# Replacements in an antibody Fv modeled against a DUF1573 domain-containing protein

The target is a DUF1573 domain-containing protein from Candidatus Roizmanbacteria.

Target sequence: MIKKDQSEDRSANFKIKNVGQKSLQLSNINSSCNCTFGQVVIDGKESEVFGMHNVSDFAGEVLPGKEVIIKVTYRPSIMPVYGVVEREVYVNTNDPENPKLVFKVKATVN

Starting Fv, numbered sequentially along each chain: VH: QVQLQESGPGLVKPSETLSLTCTVSGGSFRNVSFSWVRQPPGKGLEWIGYINTRELDIYNPSLKSRLTISVDMSKSQFSLTLSSATAADTAVYYCARSGGDDSDIYFAYWGQGTLVTVSS VL: DIVMTQSPLSLPVTPGEPASISCRSSQSLLYNDEDNYLAWYLQKPGQSPQLLIYLASNRASGVPDRFSGSGSGTDFTLKISRVEAEDVGVYYCMQDFMFPLTFGQGTRLEIK

Modelled complex:
């Protein structure tokens, strides 16, 4: 459990695999809260953080058969809310069946 | 300089879809964000949803199941549809634009507002 | 959701006198010990809202310098150093720290 004034960051990694025949384009990493950030991890290297007020022109490519990691970080110290919280990171794609991906982090803050 | 204008039907029957369009002129229609805000007669302001020109849309959870916001870059317009309308959706609807780029959210520019009445 | 609470809800003022409006958030709006994601709007009678203040203390373009915003964390204040007749209307605070964006319930400023 995380205490408001002493909370550690809560991170989760989400794998995106391109199972199609065309290059998968990722863009527009954003978040539901100033307390929550998204990063792309390629070959173990983390991008800069993106979020609600830092929506950059990030553009990434996932070749057919390849995968990347979306790292979602919730920082309770920025927004101390007690109880169960759910925060989101959004990523746009060029996949017409998945134009917006939503990654959720659920945490309990005490 | 920047001007926003809402348009759409002022009367909507219950259970039907409320549809509005905001036309933007006199400024950049790139790398900015937009929102819809509504105000029931005599009451306060309620944020409905957000969209940026890169097409990331985020909705008020209270309306999310009925709500679609979209952008048409070629017409410099963004739109709102709210399905299954009820009397509770009667309000003045405003469109609004961010002051800076799409990393800024506060509403520097507002349309004049349009009243939509949901009534049989 | 972050709840925004304004006080007073009704504010009669004498022209030329100062006015002060309070806004409190249910959660801190302070990011990196620097920026507070709070905005103030004025809705004059029969008009759309207009931006007065963003990031708690920055005056929007064209807003007279008699308007000032202050505060941090959960407590914010809008001050008008000398109220003029054109300042009549409803004042709203809004947080843009997290979605959904939420407004205070409004403070009606009136000339008495």
């Amino acid at each position: 459990m995380i205490k408001k004034d002493q909370s550690e960051d809560r991170s989760a990694n989400f794998k995106i695999k391109n199972v199609g025949q065309k290059s998968l384009q990722l863009s527009n990493i954003n978040s539901s809260c100033n307390c929550t950030f998204g990063q792309v991890v390629i070959d173990g290297k983390e991008s800069e953080v993106f979020g609600m007020h830092n929506v950059s022109d990030f553009a990434g490519e996932v070749l057919p058969g390849k995968e990347v990691i979306i790292k979602v970080t919730y920082r309770p110290s920025i927004m101390p809310v007690y109880g169960v919280v759910e925060r989101e990171v959004y990523v746009n794609t060029n996949d017409p069946e998945n134009p917006k991906l939503v990654f959720k982090v659920k945490a309990t803050v005490n | 300089q920047v001007q926003l204008q809402e348009s759409g039907p002022g009367l909507v029957k219950p259970s039907e879809t409320l549809s509005l369009t905001c036309t933007v002129s006199g400024g950049s229609f790139r790398n900015v964000s937009f929102s819809w805000v509504r105000q029931p007669p005599g009451k306060g302001l309620e944020w409905i949803g957000y969209i940026n020109t890169r097409e990331l849309d985020i909705y008020n959870p209270s309306l999310k199941s009925r709500l679609t916001i979209s952008v048409d870059m070629s017409k410099s317009q963004f739109s709102l549809t709210l399905s299954s309308a009820t009397a509770a959706d009667t309000a003045v609807y405003y469109c609004a634009r961010s002051g800076g780029d799409d990393s800024d959210i506060y509403f520097a520019y507002w349309g004049q507002g349009t009243l939509v009445t949901v009534s049989s | 959701d972050i709840v925004m609470t304004q006080s007073p809800l009704s504010l009669p003022v004498t022209p030329g006198e100062p006015a002060s409006i309070s806004c409190r958030s249910s959660q801190s709006l302070l990011y990196n010990d620097e920026d507070n994601y709070l905005a103030w709007y004025l809705q004059k009678p029969g008009q759309s809202p207009q931006l007065l203040i963003y990031l708690a203390s920055n005056r929007a373009s064209g807003v007279p310098d008699r308007f000032s915003g202050s505060g941090s964390g959960t407590d914010f204040t809008l001050k008008i150093s000398r109220v003029e007749a054109e300042d009549v209307g409803v004042y709203y605070c809004m947080q843009d720290f997290m979605f959904p964006l939420t407004f205070g319930q409004g403070t009606r400023l009136e000339i008495k």

All structures and binding outcomes here are predicted by modeling, not measured.

## VH N31L

The predicted effect of VH N31L on binding is essentially null. Neither asparagine nor leucine at this CDR-H1 position makes steady contact with the target, so the starting design remains the baseline.

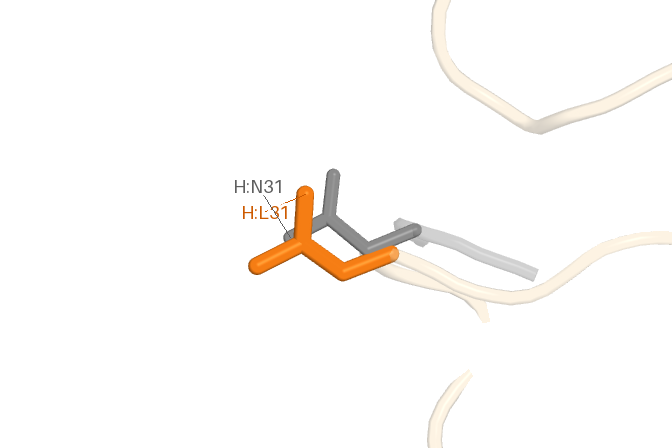
VH N31L, with no target residue near enough to draw; close-ups show the old side chain in gray, the new one in orange and target residues in blue. Dashes in these pictures mark polar contacts in a single prediction; the text goes by what most predictions agree on, which may be fewer bonds.

## VH R30S and VH D102E

Adding VH R30S and VH D102E is expected to leave binding much the same. VH residue 30 has no steady contact in either form. In CDR-H3, Asp102 only grazes target Val55, and the longer glutamate finds no lasting partner. Neither replacement is kept.

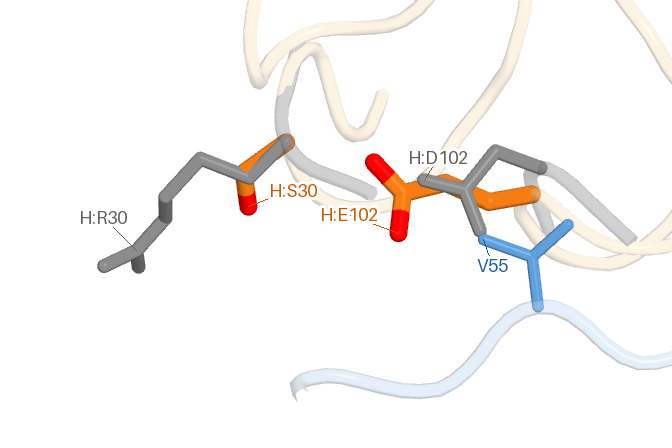
VH R30S and VH D102E, with target Val55.

## VL M98L

Relative to the baseline, VL M98L does essentially nothing to predicted binding. In CDR-L3, Met98 lies against target Cys33 and Met79, whereas the shorter, branched leucine retains only Cys33. This particular contact with Met79 appears dispensable, and the baseline stands.

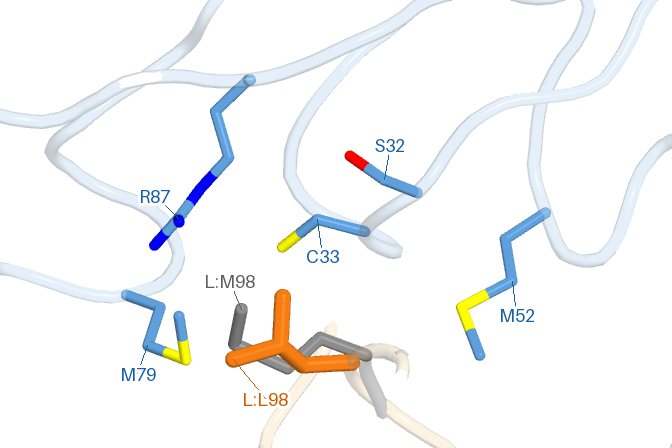
VL M98L, with target Ser32, Cys33, Met52, Met79 and Arg87.

## VH S103I and VL D96Y

With VH S103I and VL D96Y, the Fv is predicted to bind less avidly. In the baseline, the backbones of VH Ser103 (CDR-H3) and VL Asp96 (CDR-L3) hydrogen-bond to target His53, and the serine side chain bonds to the backbone of target Val55.

The mutant loses these bonds, although VH Ile103 still rests against His53. VL Tyr96 only brushes target Asn34 and Met52, and VH Ile105 loses its hold on target Met52 and His53. Added bulk may disturb the fit around the histidine, but the two replacements cannot be separated. Both are dropped.

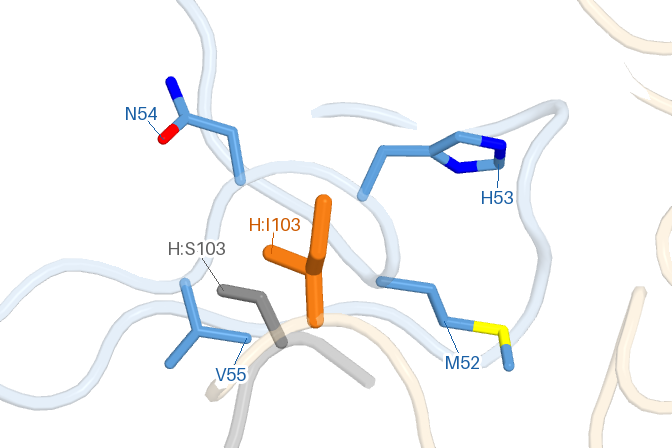
VH S103I, with target Met52, His53, Asn54 and Val55.

## VH S103L and VL D96N

The predicted effect of VH S103L with VL D96N is unfavorable. VL Asn96, similar in shape to aspartate, preserves the backbone bond to target His53 and lies against that residue. VH Leu103 loses the serine's hydrogen bonds and merely skims target Met52 through Val55. The contacts point toward the leucine, though it is not tested alone. The baseline is unchanged.

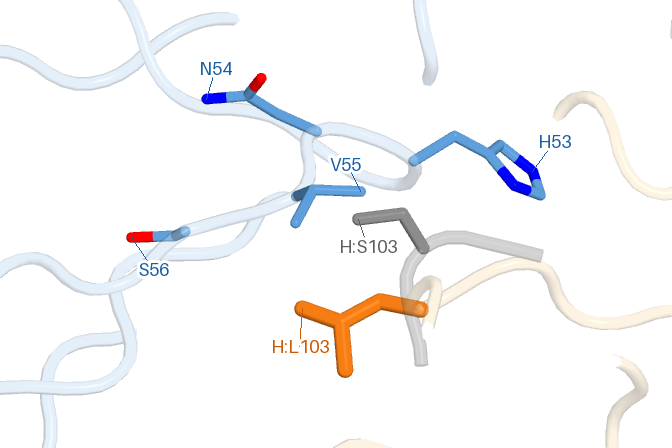
VH S103L, with target His53, Asn54, Val55 and Ser56.

## VH S103Y and VL Y37T

Adding VH S103Y and VL Y37T is expected to make binding far weaker. Both original residues contact target His53, and VL Tyr37 in CDR-L1 also meets target Asn34. The mutant cannot be placed reliably on the target, so there are no new contacts to interpret. It is discarded.

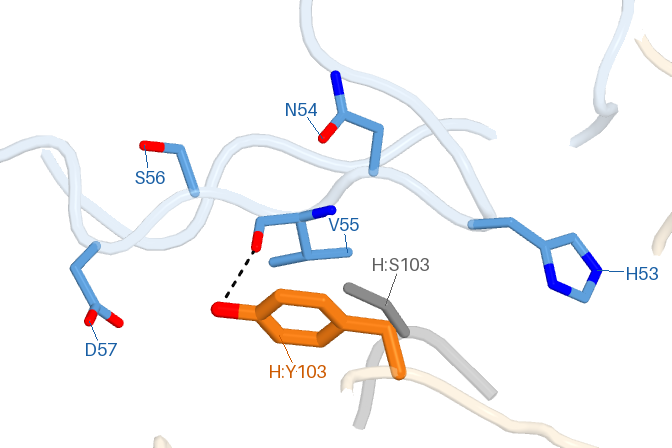
VH S103Y, with target His53, Asn54, Val55, Ser56 and Asp57.

## VH Y50E

VH Y50E does little to modeled binding. In CDR-H2, Tyr50 only grazes target Asn30, and glutamate makes no steady contact. Shifts elsewhere may offset one another: VH Arg30 gains a salt bridge to target Asp57, for example, while VH Ile105 leaves target Met52 and His53. The replacement is not kept.

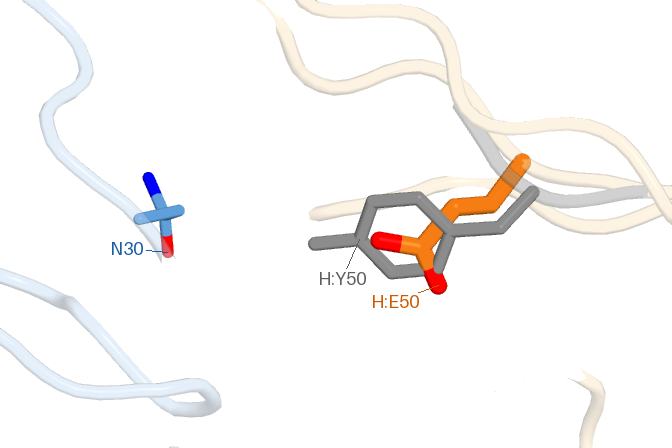
VH Y50E, with target Asn30.

## VH I58L and VL L101I

With VH I58L and VL L101I, the Fv is predicted to bind much as before. Either isomer at VH 58 in CDR-H2 sits against target Tyr90, and either at VL 101 in CDR-L3 makes only glancing contact with target Met52. Hydrophobic character and contacts are conserved, and the baseline stays.

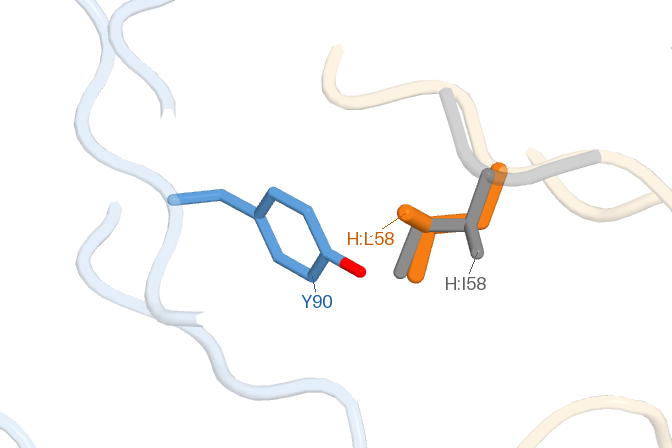
VH I58L, with target Tyr90.

## VL Y37N

The predicted effect of VL Y37N is favorable. The tyrosine lies against target Asn34 and His53 without hydrogen bonding. Asparagine keeps the His53 contact and forms a hydrogen bond with Asn34, while VL Phe97 gains contact with target Cys35. A compact amide, able to donate and accept hydrogen bonds, probably suits this polar spot better than a ring. This mutant becomes the baseline.

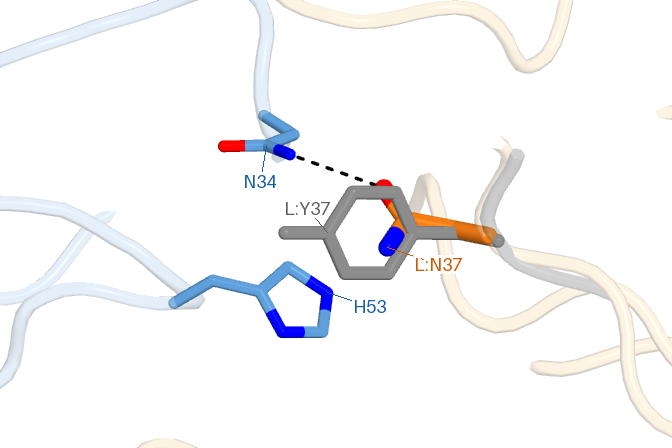
VL Y37N, with target Asn34 and His53.

## VH E55G and VH D102K

Adding VH E55G and VH D102K is expected to make binding tighter. VH Asp102 only brushes target Met52 and Val55, whereas the longer lysine hydrogen-bonds to target Asn54. In CDR-H2, Glu55 has no steady contact, and glycine lightly touches target Asn28 and Asn92.

Neighboring VH Leu56 gains contact with Asn28 and a backbone bond to Asn92, and VH Asn52 bonds to Asn28, although VH Ser103 loses its bond to Val55. Glycine may let the loop settle closer, but neither replacement is isolated. Both enter the baseline.

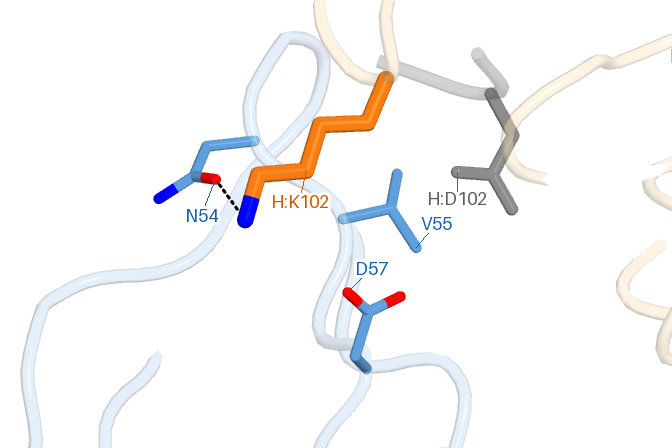
VH D102K, with target Asn54, Val55 and Asp57, and the previous binder superposed on the new pose.

## VH S103G and VL D96S

Relative to the baseline, VH S103G with VL D96S reduces predicted binding. Both original residues lie against target His53 and bond to it through their backbones, and both smaller replacements make only marginal contact with the target. The bonds from VH Leu56 to target Asn92 and from VH Lys102 to target Asn54 also disappear. Trimming both side chains may leave the histidine poorly held. The mutant is set aside.

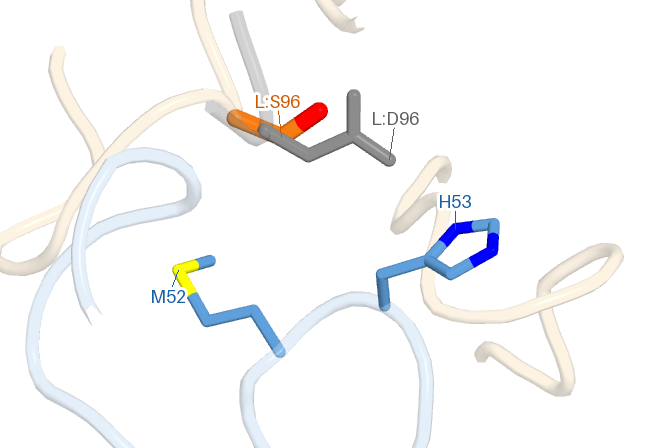
VL D96S, with target Met52 and His53.

## VH L56F and VH S103G

With VH L56F and VH S103G, the Fv is predicted to bind more avidly. VH Leu56 contacts target Asn28, Asn30, Asn92 and Lys100. Phenylalanine keeps Asn28 and Asn30 and adds target Tyr90, a plausible partner for an aromatic ring. It gives up Asn92, including the backbone bond, and Lys100, which also loses its salt bridge with VH Asp57.

With VL Asp96 in place, VH Gly103 retains the backbone bond to target His53. This suggests that the preceding mutant suffers from VL D96S or from the combination, rather than from glycine alone. The present gain cannot be assigned to either replacement, and both join the baseline.

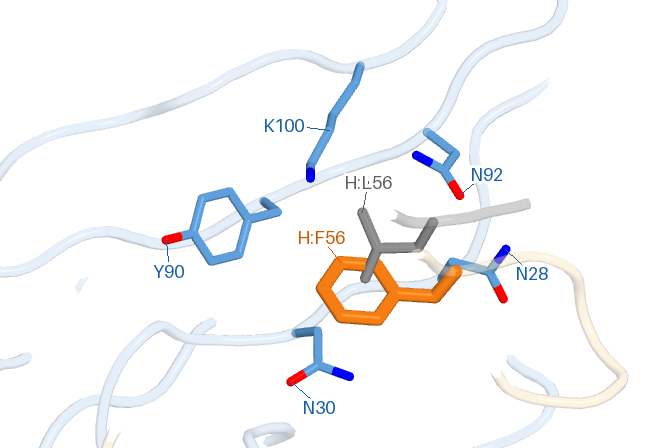
VH L56F, with target Asn28, Asn30, Tyr90, Asn92 and Lys100.

## VL N37S

The predicted effect of VL N37S is unfavorable. Asparagine bonds to target Asn34 and rests against target His53, while serine barely reaches either. Polarity alone seems insufficient without the length of the amide side chain. VL Asn37 is retained.

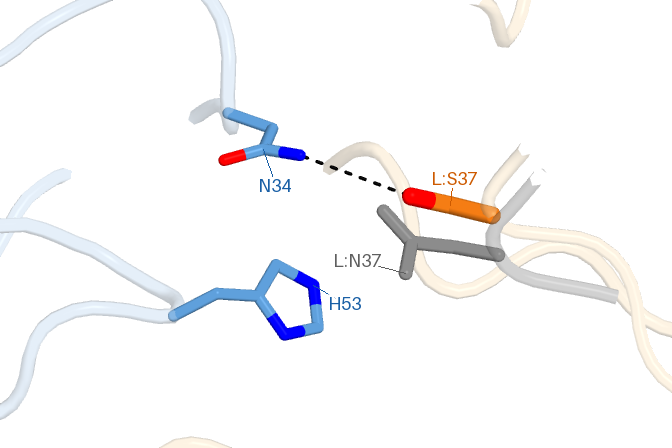
VL N37S, with target Asn34 and His53.

## VL N32D

Adding VL N32D is expected to make no appreciable difference to binding. This CDR-L1 position has no steady contact whether neutral or charged. Framework residue VL Ile2 loses contact with target Met79 at no evident cost. The baseline stands.

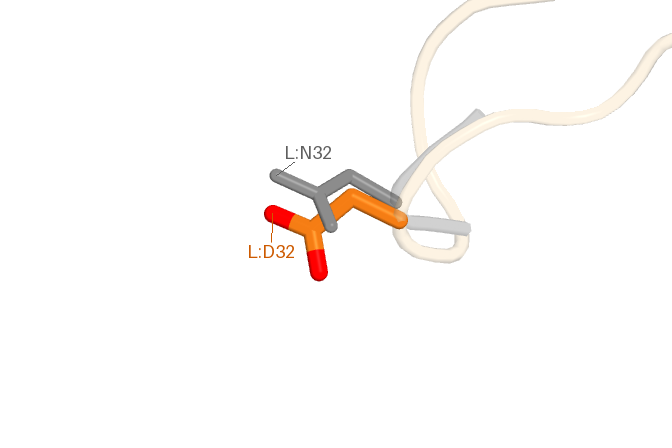
VL N32D, with no target residue near enough to draw.

## VH D101S and VL N32D

Together, VH D101S and VL N32D do essentially nothing to predicted binding. Residue 101 in CDR-H3 has no steady contact in either form. VL Asp32 just touches target Arg75 without forming a salt bridge, and VH Lys102 gains contact with target Val55. Neither replacement is kept.

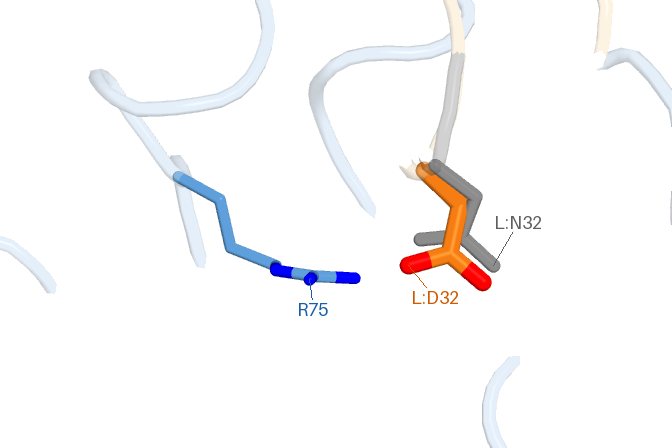
VL N32D, with target Arg75.

## VH F56Y and VL Y31H

With VH F56Y and VL Y31H, the Fv is predicted to bind far less avidly. VH Tyr56 keeps the phenylalanine's contacts, reaches target Lys100 and hydrogen-bonds to target Asn30. In CDR-L1, Tyr31 spans target Asn34, Phe37 and Ile78, whereas histidine retains only Asn34, bonding to its backbone. VL Phe99 also loses its packing against target Ser32.

Lost hydrophobic cover over Phe37 and Ile78 is a likely cause, though a penalty from the new VH hydroxyl cannot be excluded. Both replacements are dropped.

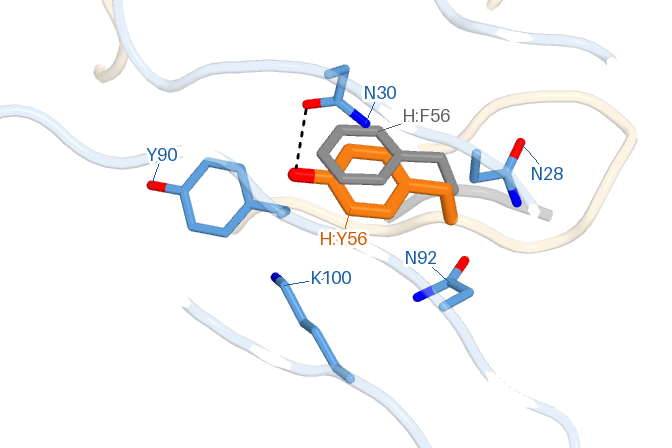
VH F56Y, with target Asn28, Asn30, Tyr90, Asn92 and Lys100.

## VL F97V and VL M98Y

The predicted effect of VL F97V with VL M98Y is strongly unfavorable. In CDR-L3, Phe97 covers target Cys33, Asn34, Cys35, Ile78 and Met79. Valine keeps the backbone bond to Asn34 but loses Cys33, Cys35 and Ile78, while VL Tyr98 meets the same residues as methionine.

VL Ile2 and Gln27 also leave target Met79, and VL Tyr31 leaves target Phe37. Removing the phenyl ring probably loosens this hydrophobic patch, although the bulkier Tyr98 may contribute. The baseline is retained.

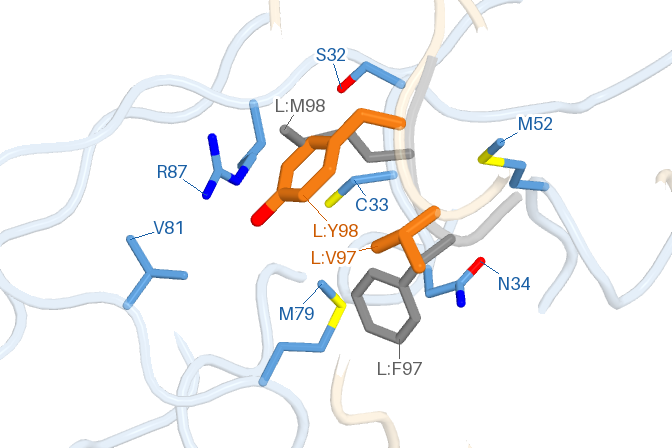
VL F97V and VL M98Y, with target Ser32, Cys33, Asn34, Met52, Met79, Val81 and Arg87.

## The resulting design

The best design carries VH E55G, L56F, D102K and S103G together with VL Y37N. It is predicted to bind far better than the starting Fv, and its interface is modeled with confidence.

Final Fv: VH: QVQLQESGPGLVKPSETLSLTCTVSGGSFRNVSFSWVRQPPGKGLEWIGYINTRGFDIYNPSLKSRLTISVDMSKSQFSLTLSSATAADTAVYYCARSGGDKGDIYFAYWGQGTLVTVSS VL: DIVMTQSPLSLPVTPGEPASISCRSSQSLLYNDEDNNLAWYLQKPGQSPQLLIYLASNRASGVPDRFSGSGSGTDFTLKISRVEAEDVGVYYCMQDFMFPLTFGQGTRLEIK

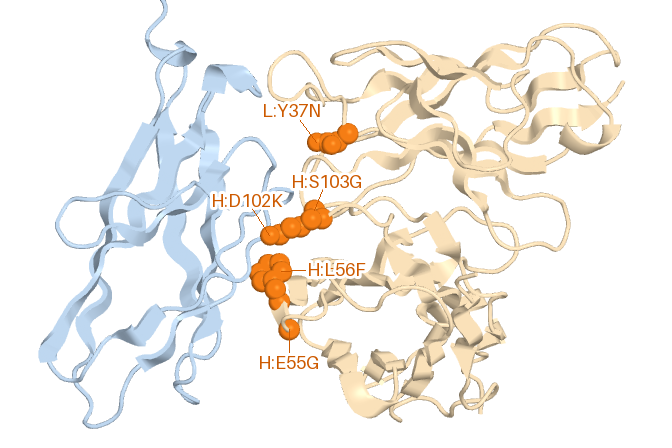
The final complex, with the target in pale blue, the binder in pale orange and side chains that differ from the start as orange spheres.

## What the predictions favor

The predictions favor large aromatic side chains at VL 31 and VL 97, together covering target Cys33 through Cys35, Phe37, Ile78 and Met79. Mutants that shrink either fare far worse, though each carries a second replacement. Alongside them, VL Phe99 pairs with the backbone of target Ser32 and rests on target Met52.

Around target His53, compact residues are preferred. VL 37 favors asparagine, which also bonds to target Asn34, over tyrosine or serine. Aspartate at VL 96 and glycine or serine at VH 103 support backbone bonds to the histidine, with VH Ile105 lying against it. Bulky residues at VH 103, and tyrosine or serine at VL 96, appear only in paired mutants with weaker predicted binding and are best avoided.

In CDR-H2, the favored arrangement places Phe56 and an aliphatic residue 58 against target Tyr90, with the backbones of Arg54 and Asp57 bonding to target Asn28 and Lys100, respectively. VH Gly55 and Lys102 are favored as a pair, although neither holds a steady contact in the final model. The replacements tried at peripheral positions VH 30, 31, 50 and 101 and VL 32 offer no predicted gain.